The starting design is a nanobody modelled against a gamma-glutamylcyclotransferase family protein from Aliamphritea. All structures and effects on binding here are a prediction model's presumably reasonable guesses, not measurements.

Target: MQQHPLFIYGSLLDKDILSAVLGRTVDPDMVCPARLADFATHTYPNESFPLLKPSPGNFARGEVIYGMSQTDFDRINFYEGDEYGFGELEVELADGSLITATFNRSEPLEVNTPEWNLTCWQRDEKPTFIIMCQRYMALYGTMSIDEADAIWQQLVTEDQQRKAQSRNNLTPDMHTISPDGSEESIEESL

Starting nanobody: QVQLVESGGGVVQAGGSLRLSCAASGSFFRILRMAWYRQAPGNVRRLVAAINSKDGATNYEDSVRGRFTISRDNAENTVSLQMNSLKPEDTAIYYCNVIYLISPSGSIGDSWGQGTQVTVSS

Numbering is sequential along each chain. The binder's CDR3 makes most of the contacts: Y100, I102, S103 and S105 lie along the acidic, aromatic target stretch from Y79 to Y84, while P104 rests on target W152. In CDR1, S27 hydrogen-bonds to target D149, and R30 forms a salt bridge with target E47.

Each mutant is made from, and compared with, the baseline: the best binder so far.

## Mutant 1

Problem: How does G26D/N59G/I99F/I102L, spanning all three CDRs, fare?

Solution: It ranks far worse. G26 and N59 have no steady contacts, but I99 rests on target L109 and I102 on target G81, E83 and Y84. Reshaping these two hydrophobic side chains may spoil the fit, though the mutant has no reliable pose to confirm it.

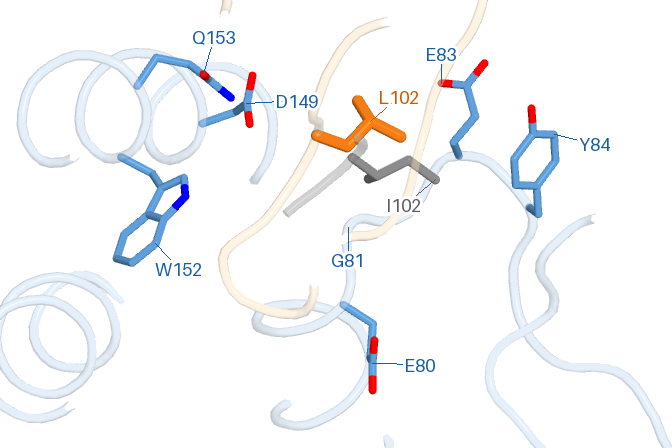
I102L, with the old side chain gray, the new one orange, and target residues including G81, E83 and Y84 blue. Each close-up shows one of several predicted models, with close polar atoms joined by dashes; a bond that most other predictions lack is treated as absent in the text.

## Mutant 2

Problem: What follows from R30G/I108V, which shortens side chains in CDR1 and CDR3?

Solution: The modelled interface improves greatly. Glycine gives up the salt bridge to target E47. Valine keeps isoleucine's contact with target F49, trading those with target S106, E107 and L109 for Y44. The binder shifts, bringing its F28 against target D149 and Q153. This reseating may explain the gain, but neither edit is isolated. Both enter the baseline.

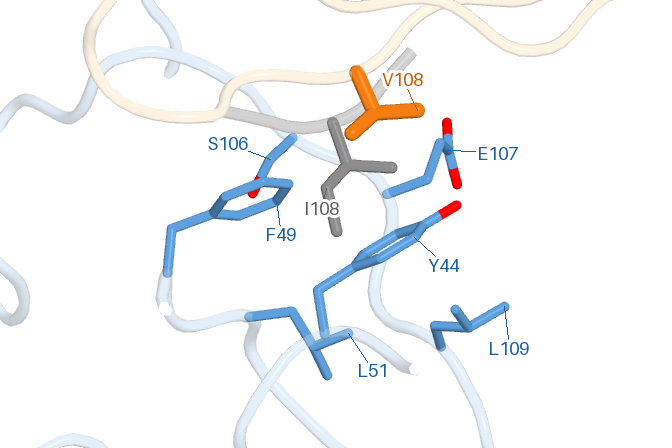
I108V among target Y44, F49, E107 and L109.

## Mutant 3

Problem: Where does S27K/F28L/Y100G/P104S, in CDR1 and CDR3, rank?

Solution: It scores far below the baseline and cannot be placed confidently. The edits remove the hydroxyls through which S27 bonds to target D146 and D149, and Y100 to target E83. They also remove the proline nestled against target Y79, Y136 and W152. Any of these losses could matter.

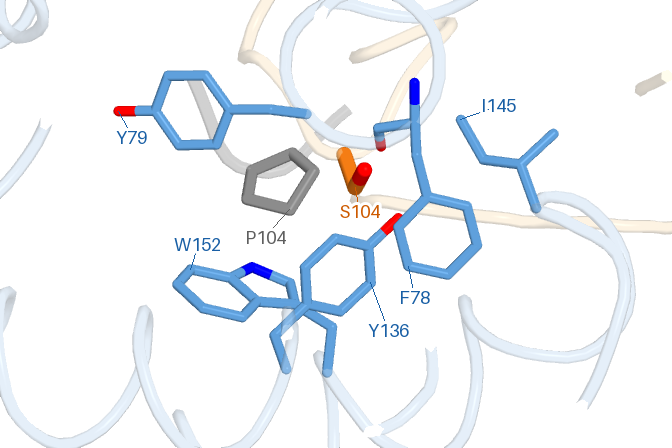
P104S, overlaid on the baseline pose, near target Y79, Y136 and W152.

## Mutant 4

Problem: What does G106S/D110N do in CDR3?

Solution: The modelled interface deteriorates sharply. G106 only grazes target F49, and D110 target Y84, whereas serine settles against that F49 and asparagine against target E107. Binder L32 and I99 gain contacts, while V108 leaves target Y44. These changes do not explain the drop.

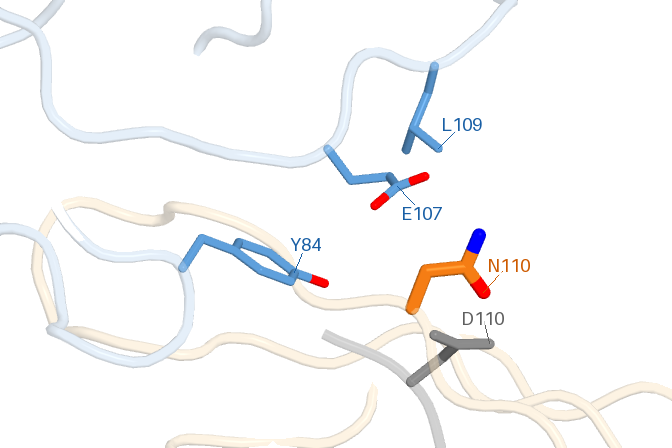
D110N beside target Y84, E107 and L109.

## Mutant 5

Problem: How does swapping two CDR3 neighbours, G106S/S107G, turn out?

Solution: The swap ranks far worse, with no dependable pose. It adds a side chain near target F49 and removes the hydroxyl bonded to the backbone of target E80. Moving a glycine may also alter how this version of the loop bends.

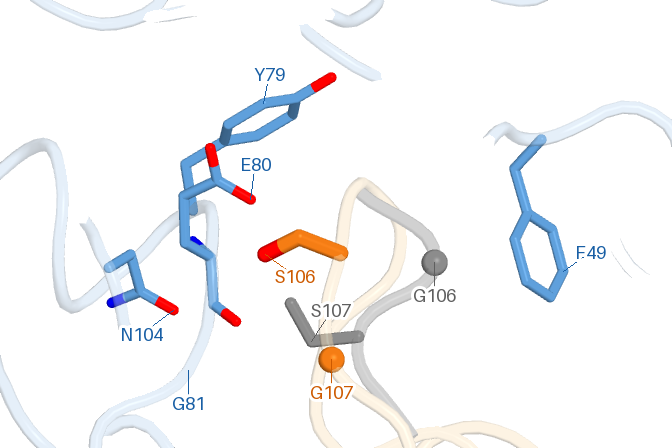
G106S/S107G, overlaid on the baseline pose, near target F49 and E80.

## Mutant 6

Problem: What happens with S27Y/I102V/S103D/P104L, in CDR1 and CDR3?

Solution: It scores far below the baseline, and its placement is uncertain. S103 normally hydrogen-bonds to the backbone of target Y79 and E80. Aspartate lacks its donor hydroxyl and brings negative charge to an acidic patch. That is one plausible cause, but the other edits also replace contacting residues.

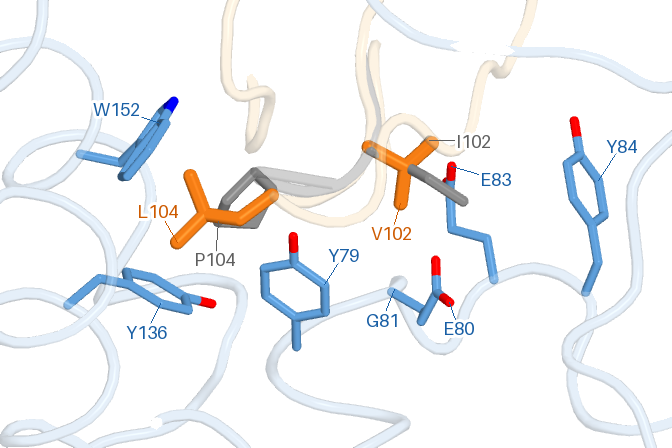
I102V/P104L, overlaid on the baseline pose, with target Y79, E83, Y84 and W152.

## Mutant 7

Problem: What is the effect of N52L/S105Y, in CDR2 and CDR3?

Solution: The modelled interface deteriorates greatly, leaving no trustworthy pose. N52 only brushes target N46, but S105 fits against target Y79 and E80 and hydrogen-bonds to both. Tyrosine may be too large for that space.

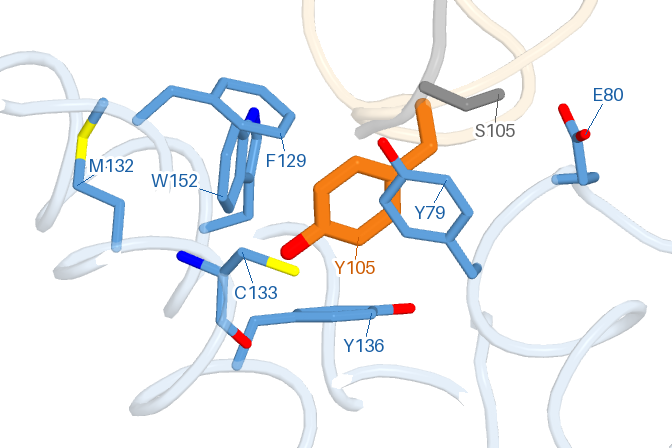
S105Y, overlaid on the baseline pose, near target Y79, E80 and F129.

## Mutant 8

Problem: How does L101R/G106S/S107G/D110N, all in CDR3, compare?

Solution: It ranks better, and all four edits join the baseline. Arginine keeps leucine's contact with target F49. Binder S106 now hydrogen-bonds to the backbone of target P50, G107 gives up the bond to target E80, and N110 lies against target E107. Binder V108 gains a backbone hydrogen bond with that same glutamate.

Three of these edits appear in mutants 4 and 5, which rank far worse, so their effect seems to depend on context. The difference could come from R101 or from combining the other three.

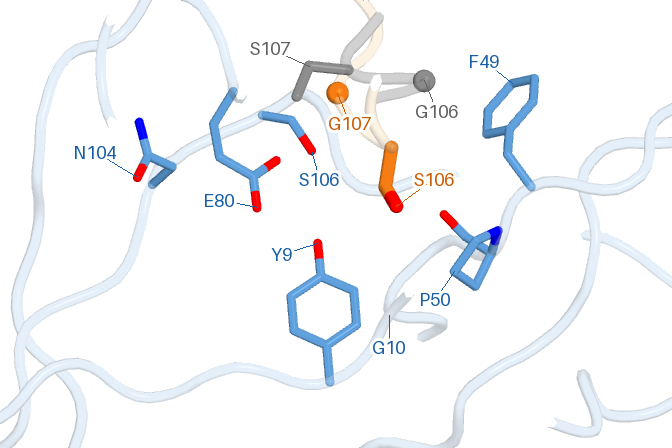
G106S/S107G with target F49, P50, E80 and S106.

## Mutant 9

Problem: What comes of R33K/I102F/S103T/V108I, in CDR1 and CDR3?

Solution: This mutant ranks far worse and lacks a reliable pose. R33 hardly reaches target Y44, but the other edits enlarge well-seated residues: I102 on target E83 and Y84, S103 on target E80, and V108 among target F49, L51, E107 and L109. Crowding is a reasonable guess.

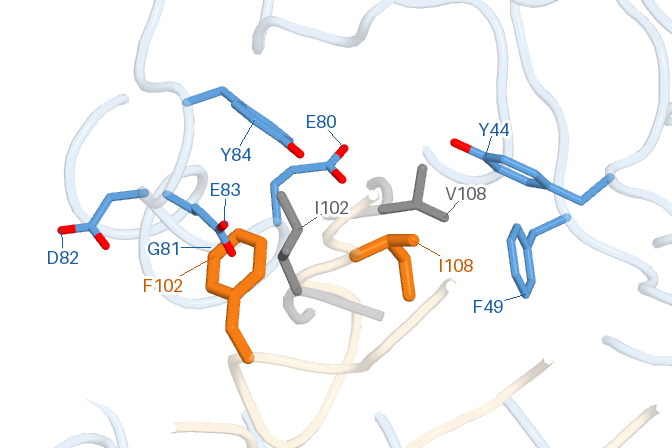
I102F/V108I with target Y44, F49, E83 and Y84.

## Mutant 10

Problem: Where does N52R/I102T/S103G/G107L, in CDR2 and CDR3, land?

Solution: It scores below the baseline. R52 gains packing against target N46 and I186, L107 against target E80, N104 and S106, and T102 bonds to the backbone of target E80. However, threonine loses target Y84, and G103 loses serine's hydrogen bonds to target Y79 and E80. The losses may outweigh the additions.

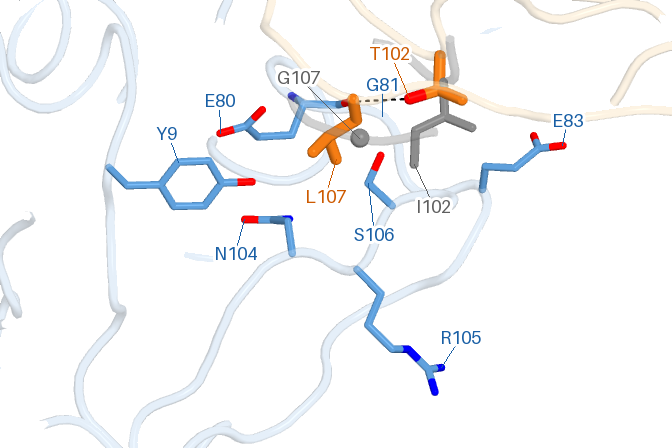
I102T/G107L near target E80, E83, N104 and S106.

## Mutant 11

Problem: How does G30R/K54G/S103T/V108I, touching every CDR, perform?

Solution: The modelled interface deteriorates steeply, and the pose becomes uncertain. Two edits undo mutant 2, K54G removes a lysine bonded to the backbone of target N46, and S103T adds a methyl beside target E80. Their contributions cannot be separated.

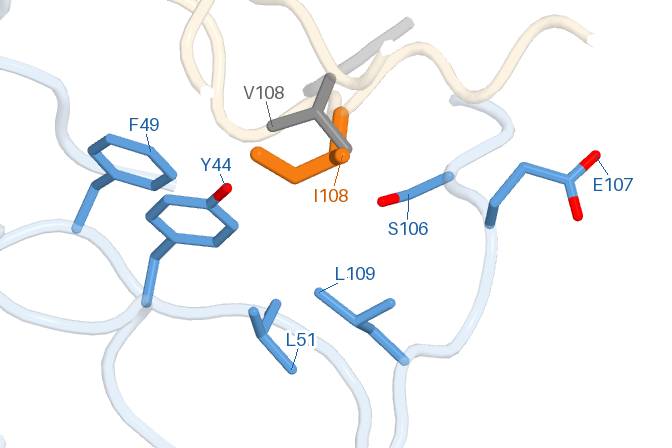
V108I among target F49, L51, E107 and L109.

## Mutant 12

Problem: What results from S27V/K54M/Y100H/N110R, again across all three CDRs?

Solution: It ranks far worse, although R110 adds salt bridges to target E107 and E183, and H100 keeps a hydrogen bond to target E83. V27 and M54 lose the hydrogen bonds of their polar predecessors. The binder also shifts, and its F28 backbone releases target D149 and Q153. The new charge pairs apparently cannot compensate.

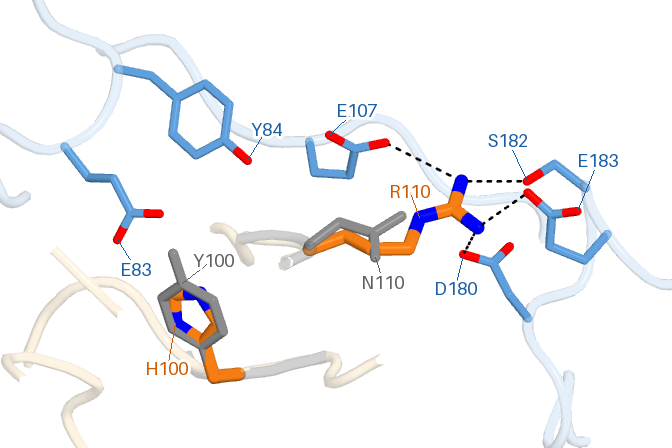
Y100H/N110R near target E83, E107 and E183, with the baseline binder overlaid on the new pose.

## Mutant 13

Problem: What does D55Y/Y100N, in CDR2 and CDR3, change?

Solution: The pair scores far below the baseline, without a dependable pose. D55 merely skims target N46, whereas Y100 both leans on and hydrogen-bonds to target E83. Asparagine may be too short to do the same, though the bulky Y55 could also contribute.

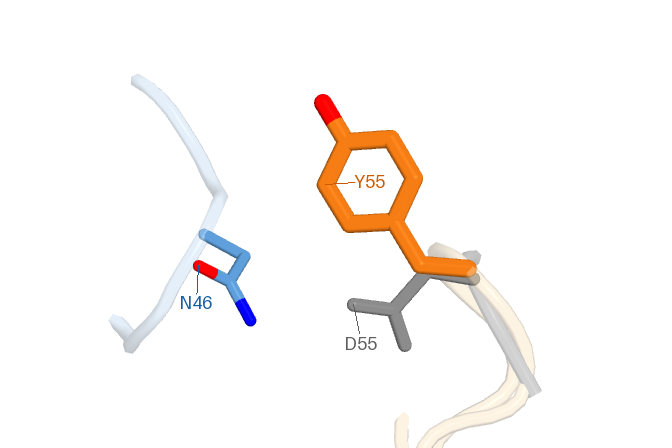
D55Y, overlaid on the baseline pose, beside target N46.

## Mutant 14

Problem: How does D55T/P104F, in the same two loops, rank?

Solution: It ranks far worse and cannot be placed reliably. D55 is peripheral, while P104 sits among target Y79, Y136 and W152. Phenylalanine might suit aromatic neighbours, but it is larger and lacks proline's backbone constraint, so it may fit poorly.

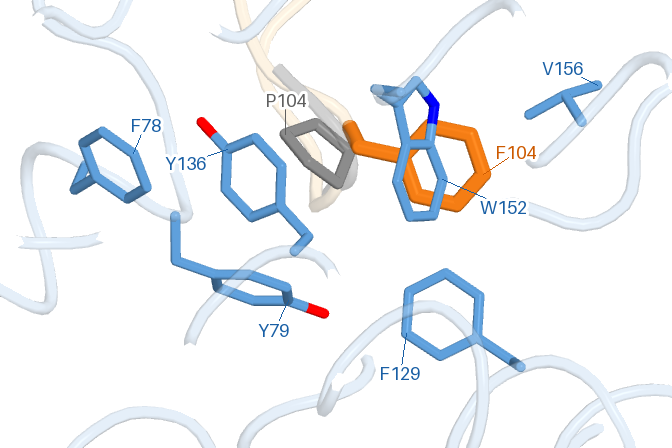
P104F, overlaid on the baseline pose, among target Y79, Y136 and W152.

## Mutant 15

Problem: What follows from G26L/F28H/S106Y/G107Q, in CDR1 and CDR3?

Solution: The modelled interface deteriorates greatly. L26 finds no steady partner. Q107 gains a hydrogen bond to target N104, but Y106 trades serine's bond to target P50 for packing against F49. H28 moves onto target D146, and the hydrogen bonds from binder positions 27 and 28 disappear, which plausibly contributes to the drop.

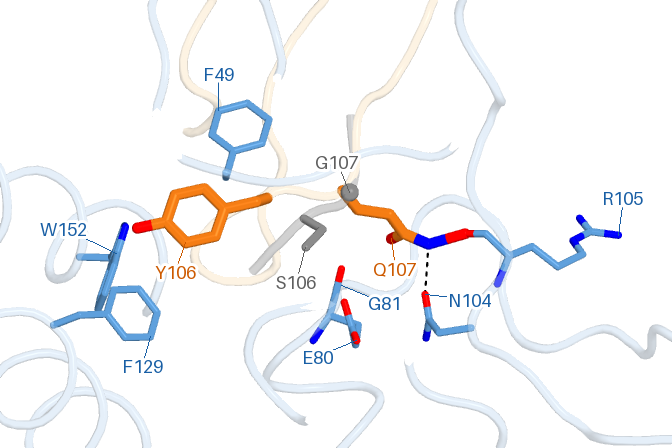
S106Y/G107Q near target F49, E80 and N104.

## What the target favors

The best design overall is mutant 8, which carries R30G/L101R/G106S/S107G/I108V/D110N. It ranks far better than the start, and its interface is predicted with confidence.

Final nanobody: QVQLVESGGGVVQAGGSLRLSCAASGSFFGILRMAWYRQAPGNVRRLVAAINSKDGATNYEDSVRGRFTISRDNAENTVSLQMNSLKPEDTAIYYCNVIYRISPSSGVGNSWGQGTQVTVSS

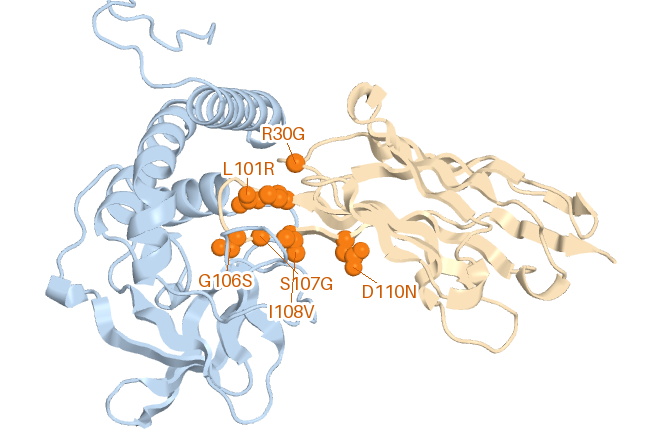
The final complex, with the target pale blue, the binder pale orange, and side chains that differ from the start as orange spheres.

The predictions favor a closely fitted CDR3. Binder Y100 supplies a ring and hydroxyl for target E83, and I102 a branched hydrophobic side chain for target E83 and Y84. Small, polar S103 and S105 hydrogen-bond around target E80, while compact P104 sits against target Y79, Y136 and W152. Further along, R101, S106, G107 and N110 are favored as a set, with V108 fitting among target F49, L51 and L109.

In CDR1, the predictions favor hydrogen bonds from the S27 hydroxyl and F28 backbone to the target helix bearing D146, D149 and Q153, supported by hydrophobic packing from binder F29 and L32. G30 is favored together with V108. In CDR2, K54 offers a donor to the backbone of target N46.

The predictions disfavor mutants that reshape binder positions 102 to 105, replace Y100 or give up the CDR1 hydrogen bonds, even when contacts appear elsewhere. Since every mutant combines edits, these preferences for individual positions remain inferences.